User: What is the target, and where does the nanobody sit on it?

Target sequence: MGHIASLIKEKLEANFSPSHLEIIDQSHQHAHHAGAKAHAEQHGHAPGSGESHFHVIIVSEKFKGQGLLARHRAVMDVLADVMDGHVHALSLDAKAP

Starting nanobody: EVQLVESGGGVVQPGGSLRLSCAASGFIIGDNPVYWYRQAAGIERELIAAINVSGKPKYVDSVKGRFTISRDNSENTMYLQMNSLRAEDTGLYYCATFAYITGGQFKIYWGQGTLVTVSS

Predicted complex (target, then binder):
Amino acid sequence: MGHIASLIKEKLEANFSPSHLEIIDQSHQHAHHAGAKAHAEQHGHAPGSGESHFHVIIVSEKFKGQGLLARHRAVMDVLADVMDGHVHALSLDAKAP
Amino acid sequence: EVQLVESGGGVVQPGGSLRLSCAASGFIIGDNPVYWYRQAAGIERELIAAINVSGKPKYVDSVKGRFTISRDNSENTMYLQMNSLRAEDTGLYYCATFAYITGGQFKIYWGQGTLVTVSS
């Protein structure tokens, strides 16, 4: 897990006590094919070239009674100070149990 | 469309002050986290200040106590008051927002920057 992903995890765990949390770095998907090519054996690019695109799945009791935009804003408020210029995009799936 | 336009940059002597403005259109500034970044020659763009939706400001240590971020929701504008300026504050200053687009997607939007030069 990269440095930014670790910060995201810390912030979300501390603020939402989630029952489920996934943080997926999707940075490589823009530059590479998904598919039959031997990408599983690809070697060599430093992790520091990633962490520009994330998908986050979070399940928390604290989202009960909140509409979708309210959940999204609550998460983005918590993450405001980890966005240090490297992250270009974040997709978010915020659920109540 | 989301747009951010910075203004207020200029040349100032050490110890001086400037106030930067960031005029927003296409979104409501009070409904999104908003940021100031700076980029000095030869280094990466760095976050220096943020204000979240609840209005809580945050600063990096190098500007804390000297810079103040604020917003005016009636003018849809964010400000950065910069006091006690130093030569190392020289750089291009950007405002940015991480704004909602659709379907749980958020994307960073940047202004074009305003130049601050601190020199004697």

Advisor: The target is a BolA family transcriptional regulator from Robiginitomaculaceae. The site spans a helix bearing His72, Arg73, Met76, Asp77 and Ala80, a loop from Asp81 to His88, and a strand from Ala89 to Leu92. The nanobody's CDR3 loop pairs with that strand through backbone hydrogen bonds, while CDR1 and CDR2 meet the helix. Numbering is sequential along each chain, not by an antibody scheme. All structures and outcomes here are computed predictions, untested by experiment.

User: How does changing binder asparagine 52 to threonine affect complex formation?

Advisor: It is predicted to leave complex formation about the same. Asn52 rests against target Asp77, whereas threonine only grazes Asp77 and Ala80. Binder Tyr37 also loses a hydrogen bond to the target's Met83 backbone. The starting design remains the baseline, the best so far, on which each candidate is built.

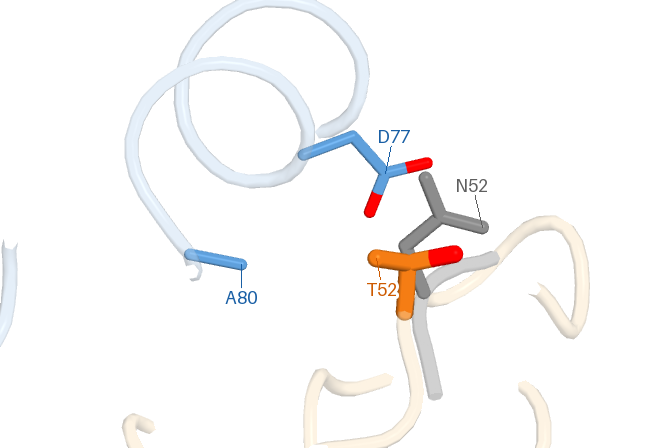
Asparagine 52 to threonine, with the old side chain gray, the new one orange, and target Asp77 and Ala80 blue. Each close-up shows one of several predicted models, with close polar atoms joined by dashes; the discussion ignores those that don't recur across predictions.

User: Is binder phenylalanine 106 to asparagine expected to enhance or reduce affinity?

Advisor: It is expected to reduce it, so the baseline stays. Phe106 lies against target His72, Met76 and Leu92. The candidate cannot be placed reliably, so its contacts are unknown, but a small polar amide probably cannot cover that patch as a ring does.

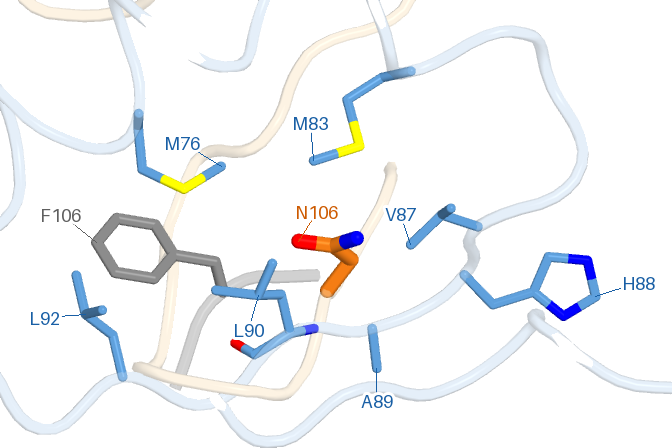
Phenylalanine 106 to asparagine, overlaid on the baseline pose near target Met76, Leu90 and Leu92.

User: Would binder asparagine 32 to arginine, with phenylalanine 106 to glutamine, disrupt binding?

Advisor: Yes, predicted binding is weaker, and the pair is dropped. Asn32 has no lasting target contact, and no dependable complex emerges for this candidate. Losing the ring beside target Met76 is again a plausible cause, though the arginine may contribute.

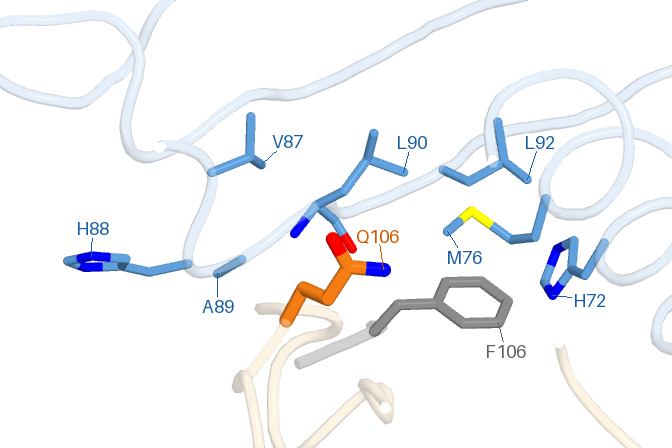
Phenylalanine 106 to glutamine, overlaid on the baseline pose near target His72, Met76 and Leu92.

User: Any binding benefit from binder valine 53 to threonine plus isoleucine 108 to arginine?

Advisor: Yes, a predicted benefit, and both enter the baseline. Thr53 keeps valine's backbone hydrogen bond to target Asp77 and adds one through its hydroxyl. Arg108 retains the backbone pairing with target His88 and reaches the backbones of Met83, Asp84 and Val87, whose carbonyls suit a hydrogen bond donor. Some contacts of binder Asp31 and Tyr37 lapse. Neither replacement can be credited alone.

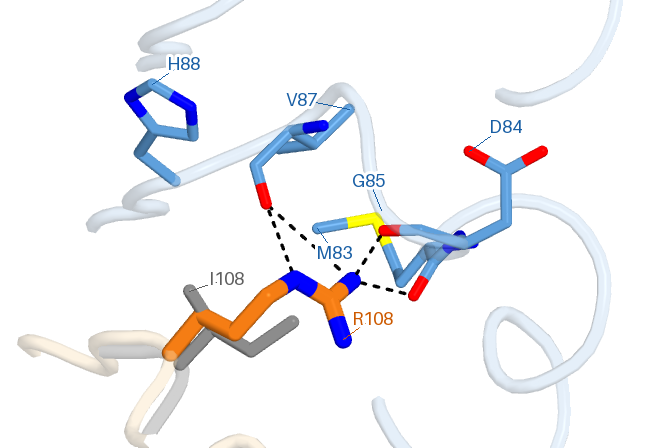
Isoleucine 108 to arginine, beside target Met83, Asp84, Val87 and His88.

User: Determine whether binding rises after binder tyrosine 100 to glutamate.

Advisor: Yes, predicted binding rises. Tyrosine only brushes target His72, while glutamate settles against it and forms a hydrogen bond. A carboxylate is a good partner for the histidine ring, which likely explains the gain. Glu100 is carried forward.

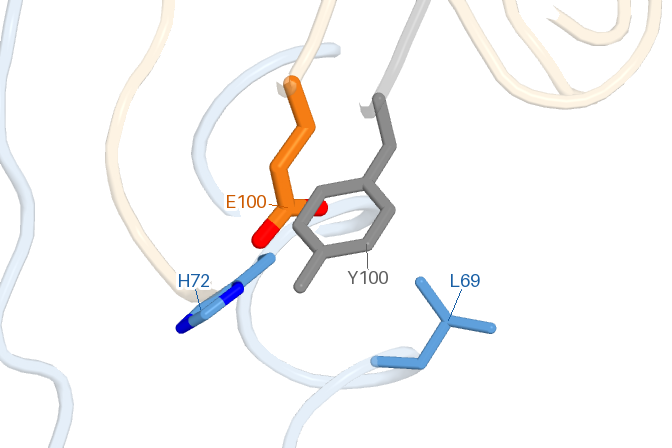
Tyrosine 100 to glutamate, beside target Leu69 and His72.

User: Predict the effect on complex formation of binder aspartate 31 to arginine with phenylalanine 98 to arginine.

Advisor: Complex formation is predicted to be strongly disfavoured, so neither is kept. Asp31 forms a salt bridge with target Arg73, and Phe98 sits among target residues including Met76, Met83 and Val87. The candidate has no trustworthy pose. Repulsion from Arg73, a charge in a hydrophobic patch, or both could be responsible.

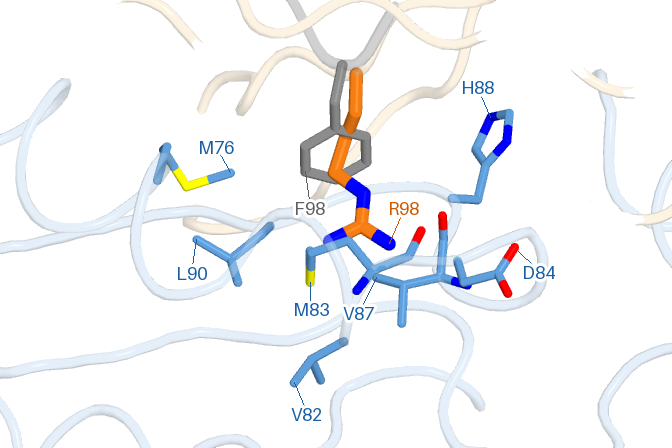
Phenylalanine 98 to arginine, overlaid on the baseline pose near target Met76, Met83 and Val87.

User: Is binder phenylalanine 98 to tyrosine affinity-enhancing or affinity-reducing?

Advisor: It is expected to be neither. The ring still meets target Met76, Met83 and Val87, and gains a hydrogen bond to the Val87 backbone, but gives up packing along His88 to Leu90. These changes may cancel out. Phe98 stays.

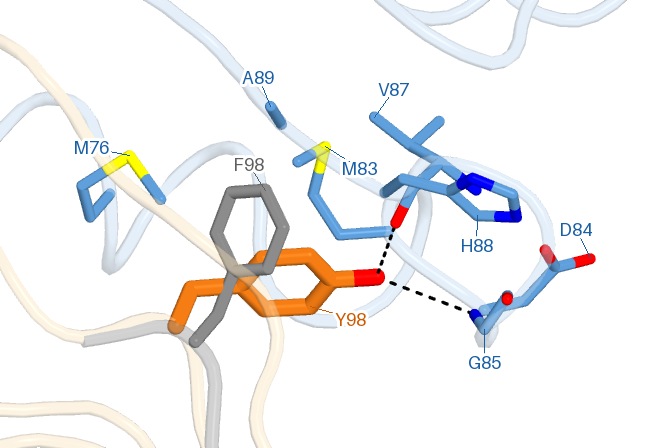
Phenylalanine 98 to tyrosine, among target Met76, Met83 and Val87.

User: On the current baseline, would binder asparagine 52 to threonine disrupt binding?

Advisor: No, it enhances predicted binding and is kept. Either residue touches target Asp77, but binder Pro33 now reaches target Met76, and binder Lys58 bonds to the Asp77 backbone, although binder Tyr35 loses its hydrogen bond to target Ala80. The same replacement is neutral in the starting design, so its value seems to depend on the surrounding interface.

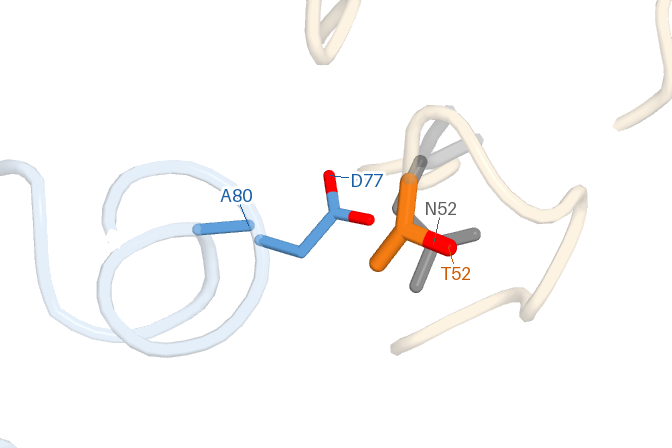
Asparagine 52 to threonine, beside target Asp77 and Ala80.

User: Any binding benefit from binder arginine 108 to threonine?

Advisor: None. It is a large predicted liability, and Arg108 stays. Threonine preserves the contacts with target Val87 and His88 but loses the hydrogen bond to the Asp84 backbone. Binder Lys58 also loses its bond to target Asp77. With other contacts gained elsewhere, these changes do not fully explain so large a fall.

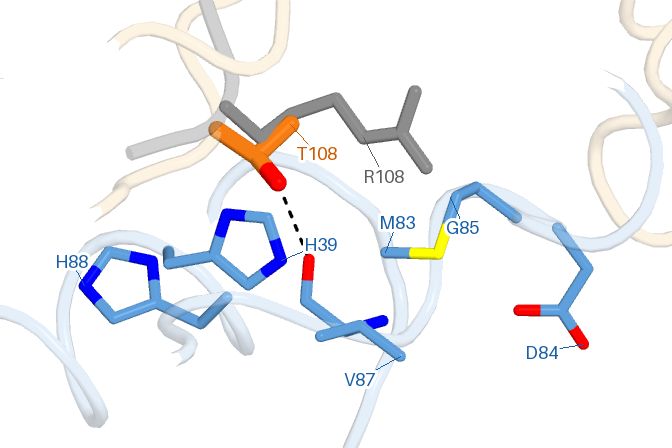
Arginine 108 to threonine, beside target Asp84, Val87 and His88.

User: Does binding rise after binder proline 33 to valine?

Advisor: Yes, modelled binding rises, and Val33 joins the baseline. Proline contacts target Met76, while valine extends that packing to Asp77 and Ala80. Its compact, branched hydrophobic side chain appears to fit the helix face more fully.

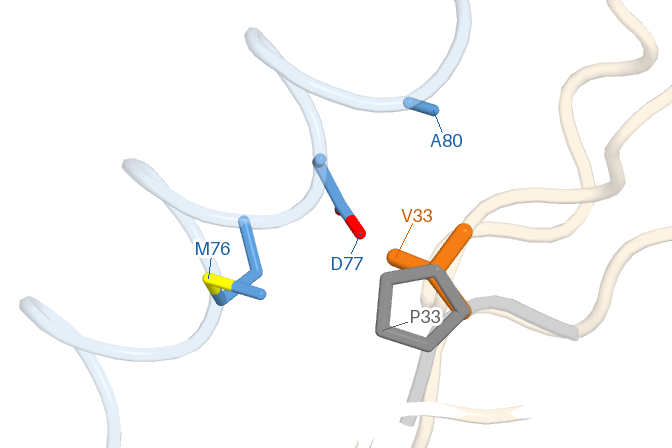
Proline 33 to valine, against target Met76, Asp77 and Ala80.

User: What happens to complex formation with binder isoleucine 101 to valine and glutamine 105 to phenylalanine?

Advisor: It is predicted to be essentially unaffected, so the baseline holds. Position 101 makes no consistent contact either way. Phe105 keeps glutamine's contact with target Ser91 and adds Ala89, but covering more of the strand brings no evident advantage in this pair.

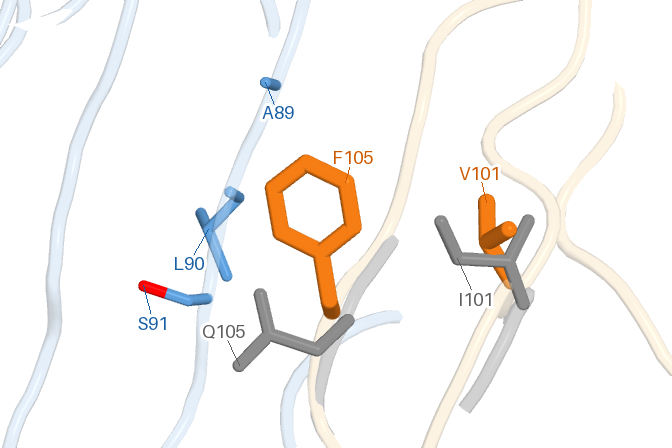
Glutamine 105 to phenylalanine and isoleucine 101 to valine, with target Ala89, Leu90 and Ser91.

User: Should binder lysine 107 to glutamate enhance or reduce affinity?

Advisor: Neither is expected. Lysine skims target His88, and glutamate skims His88 and Ala89. The side chain is probably too peripheral for its charge to matter. Lys107 remains.

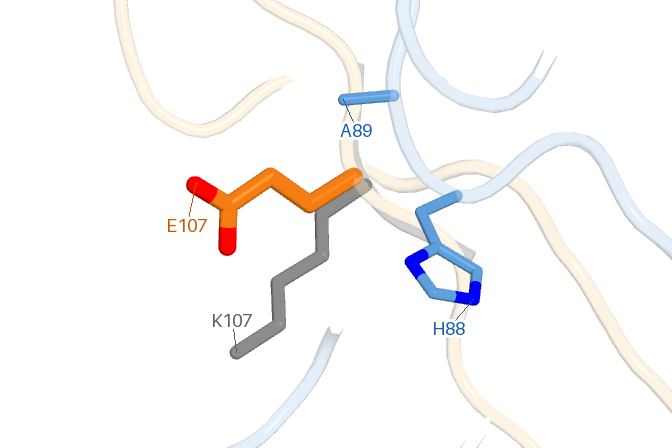
Lysine 107 to glutamate, near target His88 and Ala89.

User: Would binder glycine 103 to proline, with arginine 108 to alanine, disrupt binding?

Advisor: No, predicted binding looks undisturbed, and the baseline is unchanged. Position 103 stays at the fringe, near target His72. Ala108 loses the hydrogen bonds to target Asp84 and Val87 but keeps its packing and backbone pairing with His88. Arginine's extra bonds therefore look dispensable here. Threonine's branched shape may be what harms it at 108, or proline may compensate in this pair.

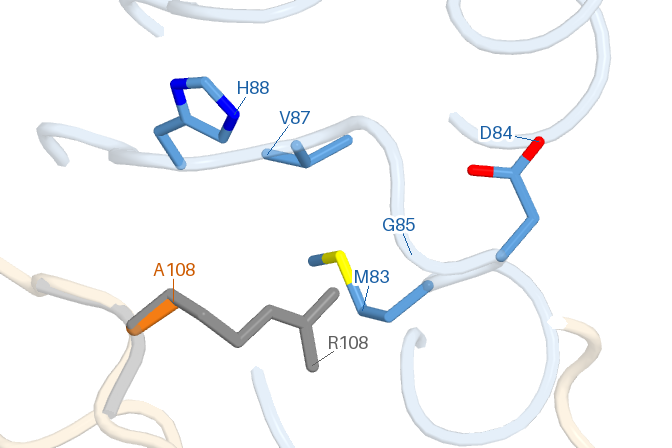
Arginine 108 to alanine, beside target Asp84, Val87 and His88.

User: Any benefit from binder glycine 103 to lysine plus phenylalanine 106 to tyrosine?

Advisor: No predicted benefit and no harm, so neither is adopted. Lys103 gains contact with target Leu68. Tyr106 loses target Leu92 but holds His72, Met76 and Leu90. Set beside the amide replacements, this suggests that an aromatic ring is what counts at 106.

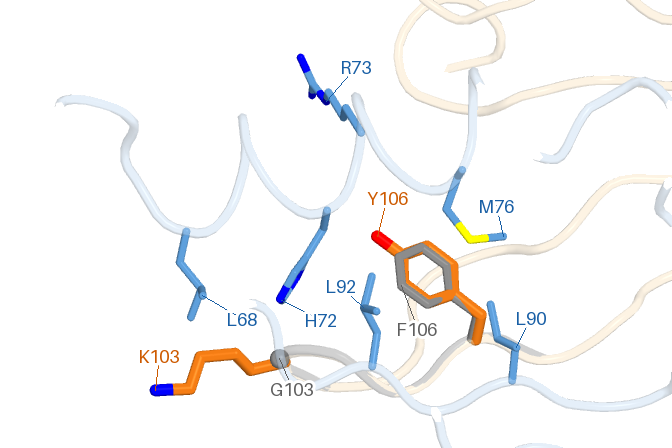
Phenylalanine 106 to tyrosine and glycine 103 to lysine, with target Leu68, His72, Met76 and Leu90.

User: Determine whether binding rises after binder phenylalanine 98 to serine and glutamine 105 to lysine.

Advisor: No, predicted binding stays flat, and the baseline stands. Serine leaves only faint contact with target Met76 and Met83, and Lys105 loosens from target Ser91. Meanwhile binder Arg45 and Trp110 pick up target His43, which may offset the lost packing. Despite its broad contacts, Phe98 does not seem indispensable.

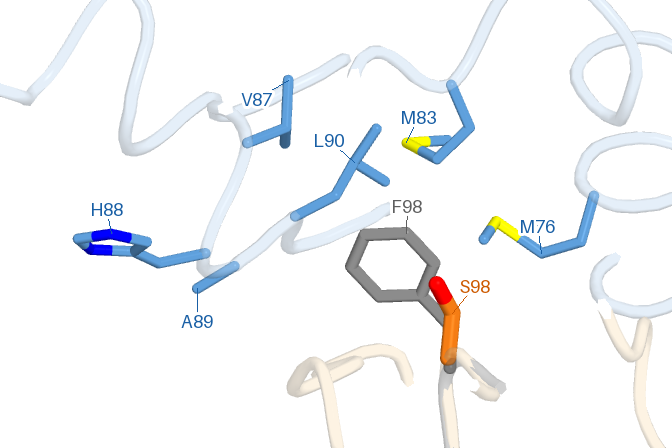
Phenylalanine 98 to serine, near target Met76, Met83 and Val87.

User: Predict the outcome for complex formation of binder alanine 99 to leucine with glycine 103 to isoleucine.

Advisor: Complex formation is predicted to be favoured, and both are kept. Their own contacts explain little: position 99 has no stable target contact before or after, and Ile103 merely adds a light touch on target Leu68 to glycine's on His72. Elsewhere, binder Glu44 gains packing with target His86, and binder Glu100 with His72. The pair may act indirectly by shaping CDR3.

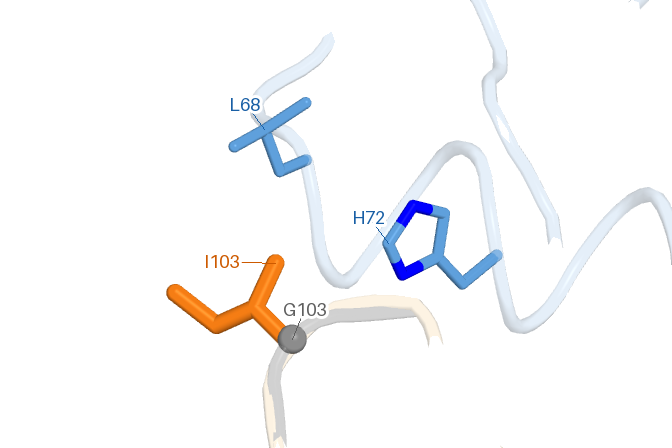
Glycine 103 to isoleucine, near target Leu68 and His72.

User: Is binder glutamine 105 to aspartate, with phenylalanine 106 to tyrosine, affinity-enhancing or affinity-reducing?

Advisor: It is expected to be neither, so the baseline stays. Asp105 has less contact with target Ser91, and binder Glu44 no longer lies against target His86. Tyr106 reproduces phenylalanine's contacts with target His72, Met76, Leu90 and Leu92, again suggesting that either ring serves.

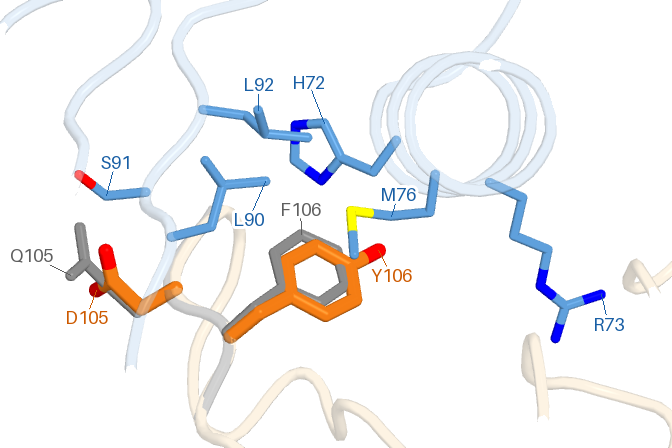
Phenylalanine 106 to tyrosine and glutamine 105 to aspartate, with target His72, Met76, Ser91 and Leu92.

User: Would binder alanine 50 to lysine disrupt binding?

Advisor: Yes, binding is predicted to be severely disrupted, and Ala50 stays. Alanine fits against target Ala80. Lysine instead forms a salt bridge with target Asp81, but binder Val33 loses its packing with target Met76 and Asp77, as does binder Asp31 with target Arg73. The longer side chain probably levers CDR1 away from the helix.

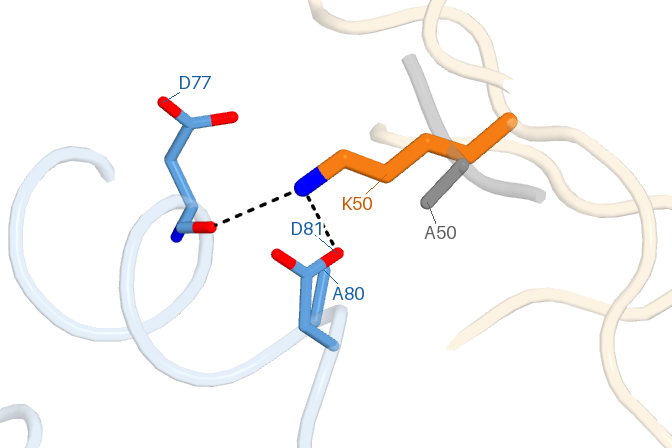
Alanine 50 to lysine, beside target Asp77, Ala80 and Asp81.

User: Which design is best overall?

Advisor: It is the baseline carrying Val33, Thr52, Thr53, Leu99, Glu100, Ile103 and Arg108. It is predicted to bind far better than the start, with a confidently modelled interface.

Final nanobody: EVQLVESGGGVVQPGGSLRLSCAASGFIIGDNVVYWYRQAAGIERELIAAITTSGKPKYVDSVKGRFTISRDNSENTMYLQMNSLRAEDTGLYYCATFLEITIGQFKRYWGQGTLVTVSS

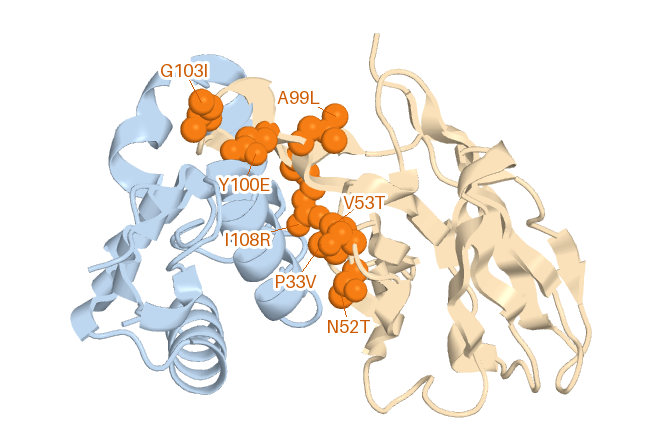
The whole final complex, with the target pale blue, the binder pale orange, and side chains that differ from the start as orange spheres.

User: What does this target want from a binder?

Advisor: The predictions favour a CDR3 whose backbone at 104, 106 and 108 pairs with target Leu92, Leu90 and His88, with an aromatic ring at binder 106 covering target His72 and Met76. Binder Phe98 covers the neighbouring hydrophobic patch, though tyrosine is tolerated, as is serine in one pair. Binder Arg108 suits the target's loop backbone without appearing essential.

Along the helix, they favour compact binder residues, Val33, Ala50 and Thr52, and a glutamate at 100 to hydrogen bond with target His72. Binder Thr53 offers a hydroxyl to target Asp77, but like Leu99 and Ile103 it is supported only as part of a pair. Binder positions 105 and 107 look permissive.

On the binder, the predictions argue against polar amides at 106, threonine at 108, arginines at 31 and 98 together, and lysine at 50, where a new salt bridge comes at the cost of close packing against the helix.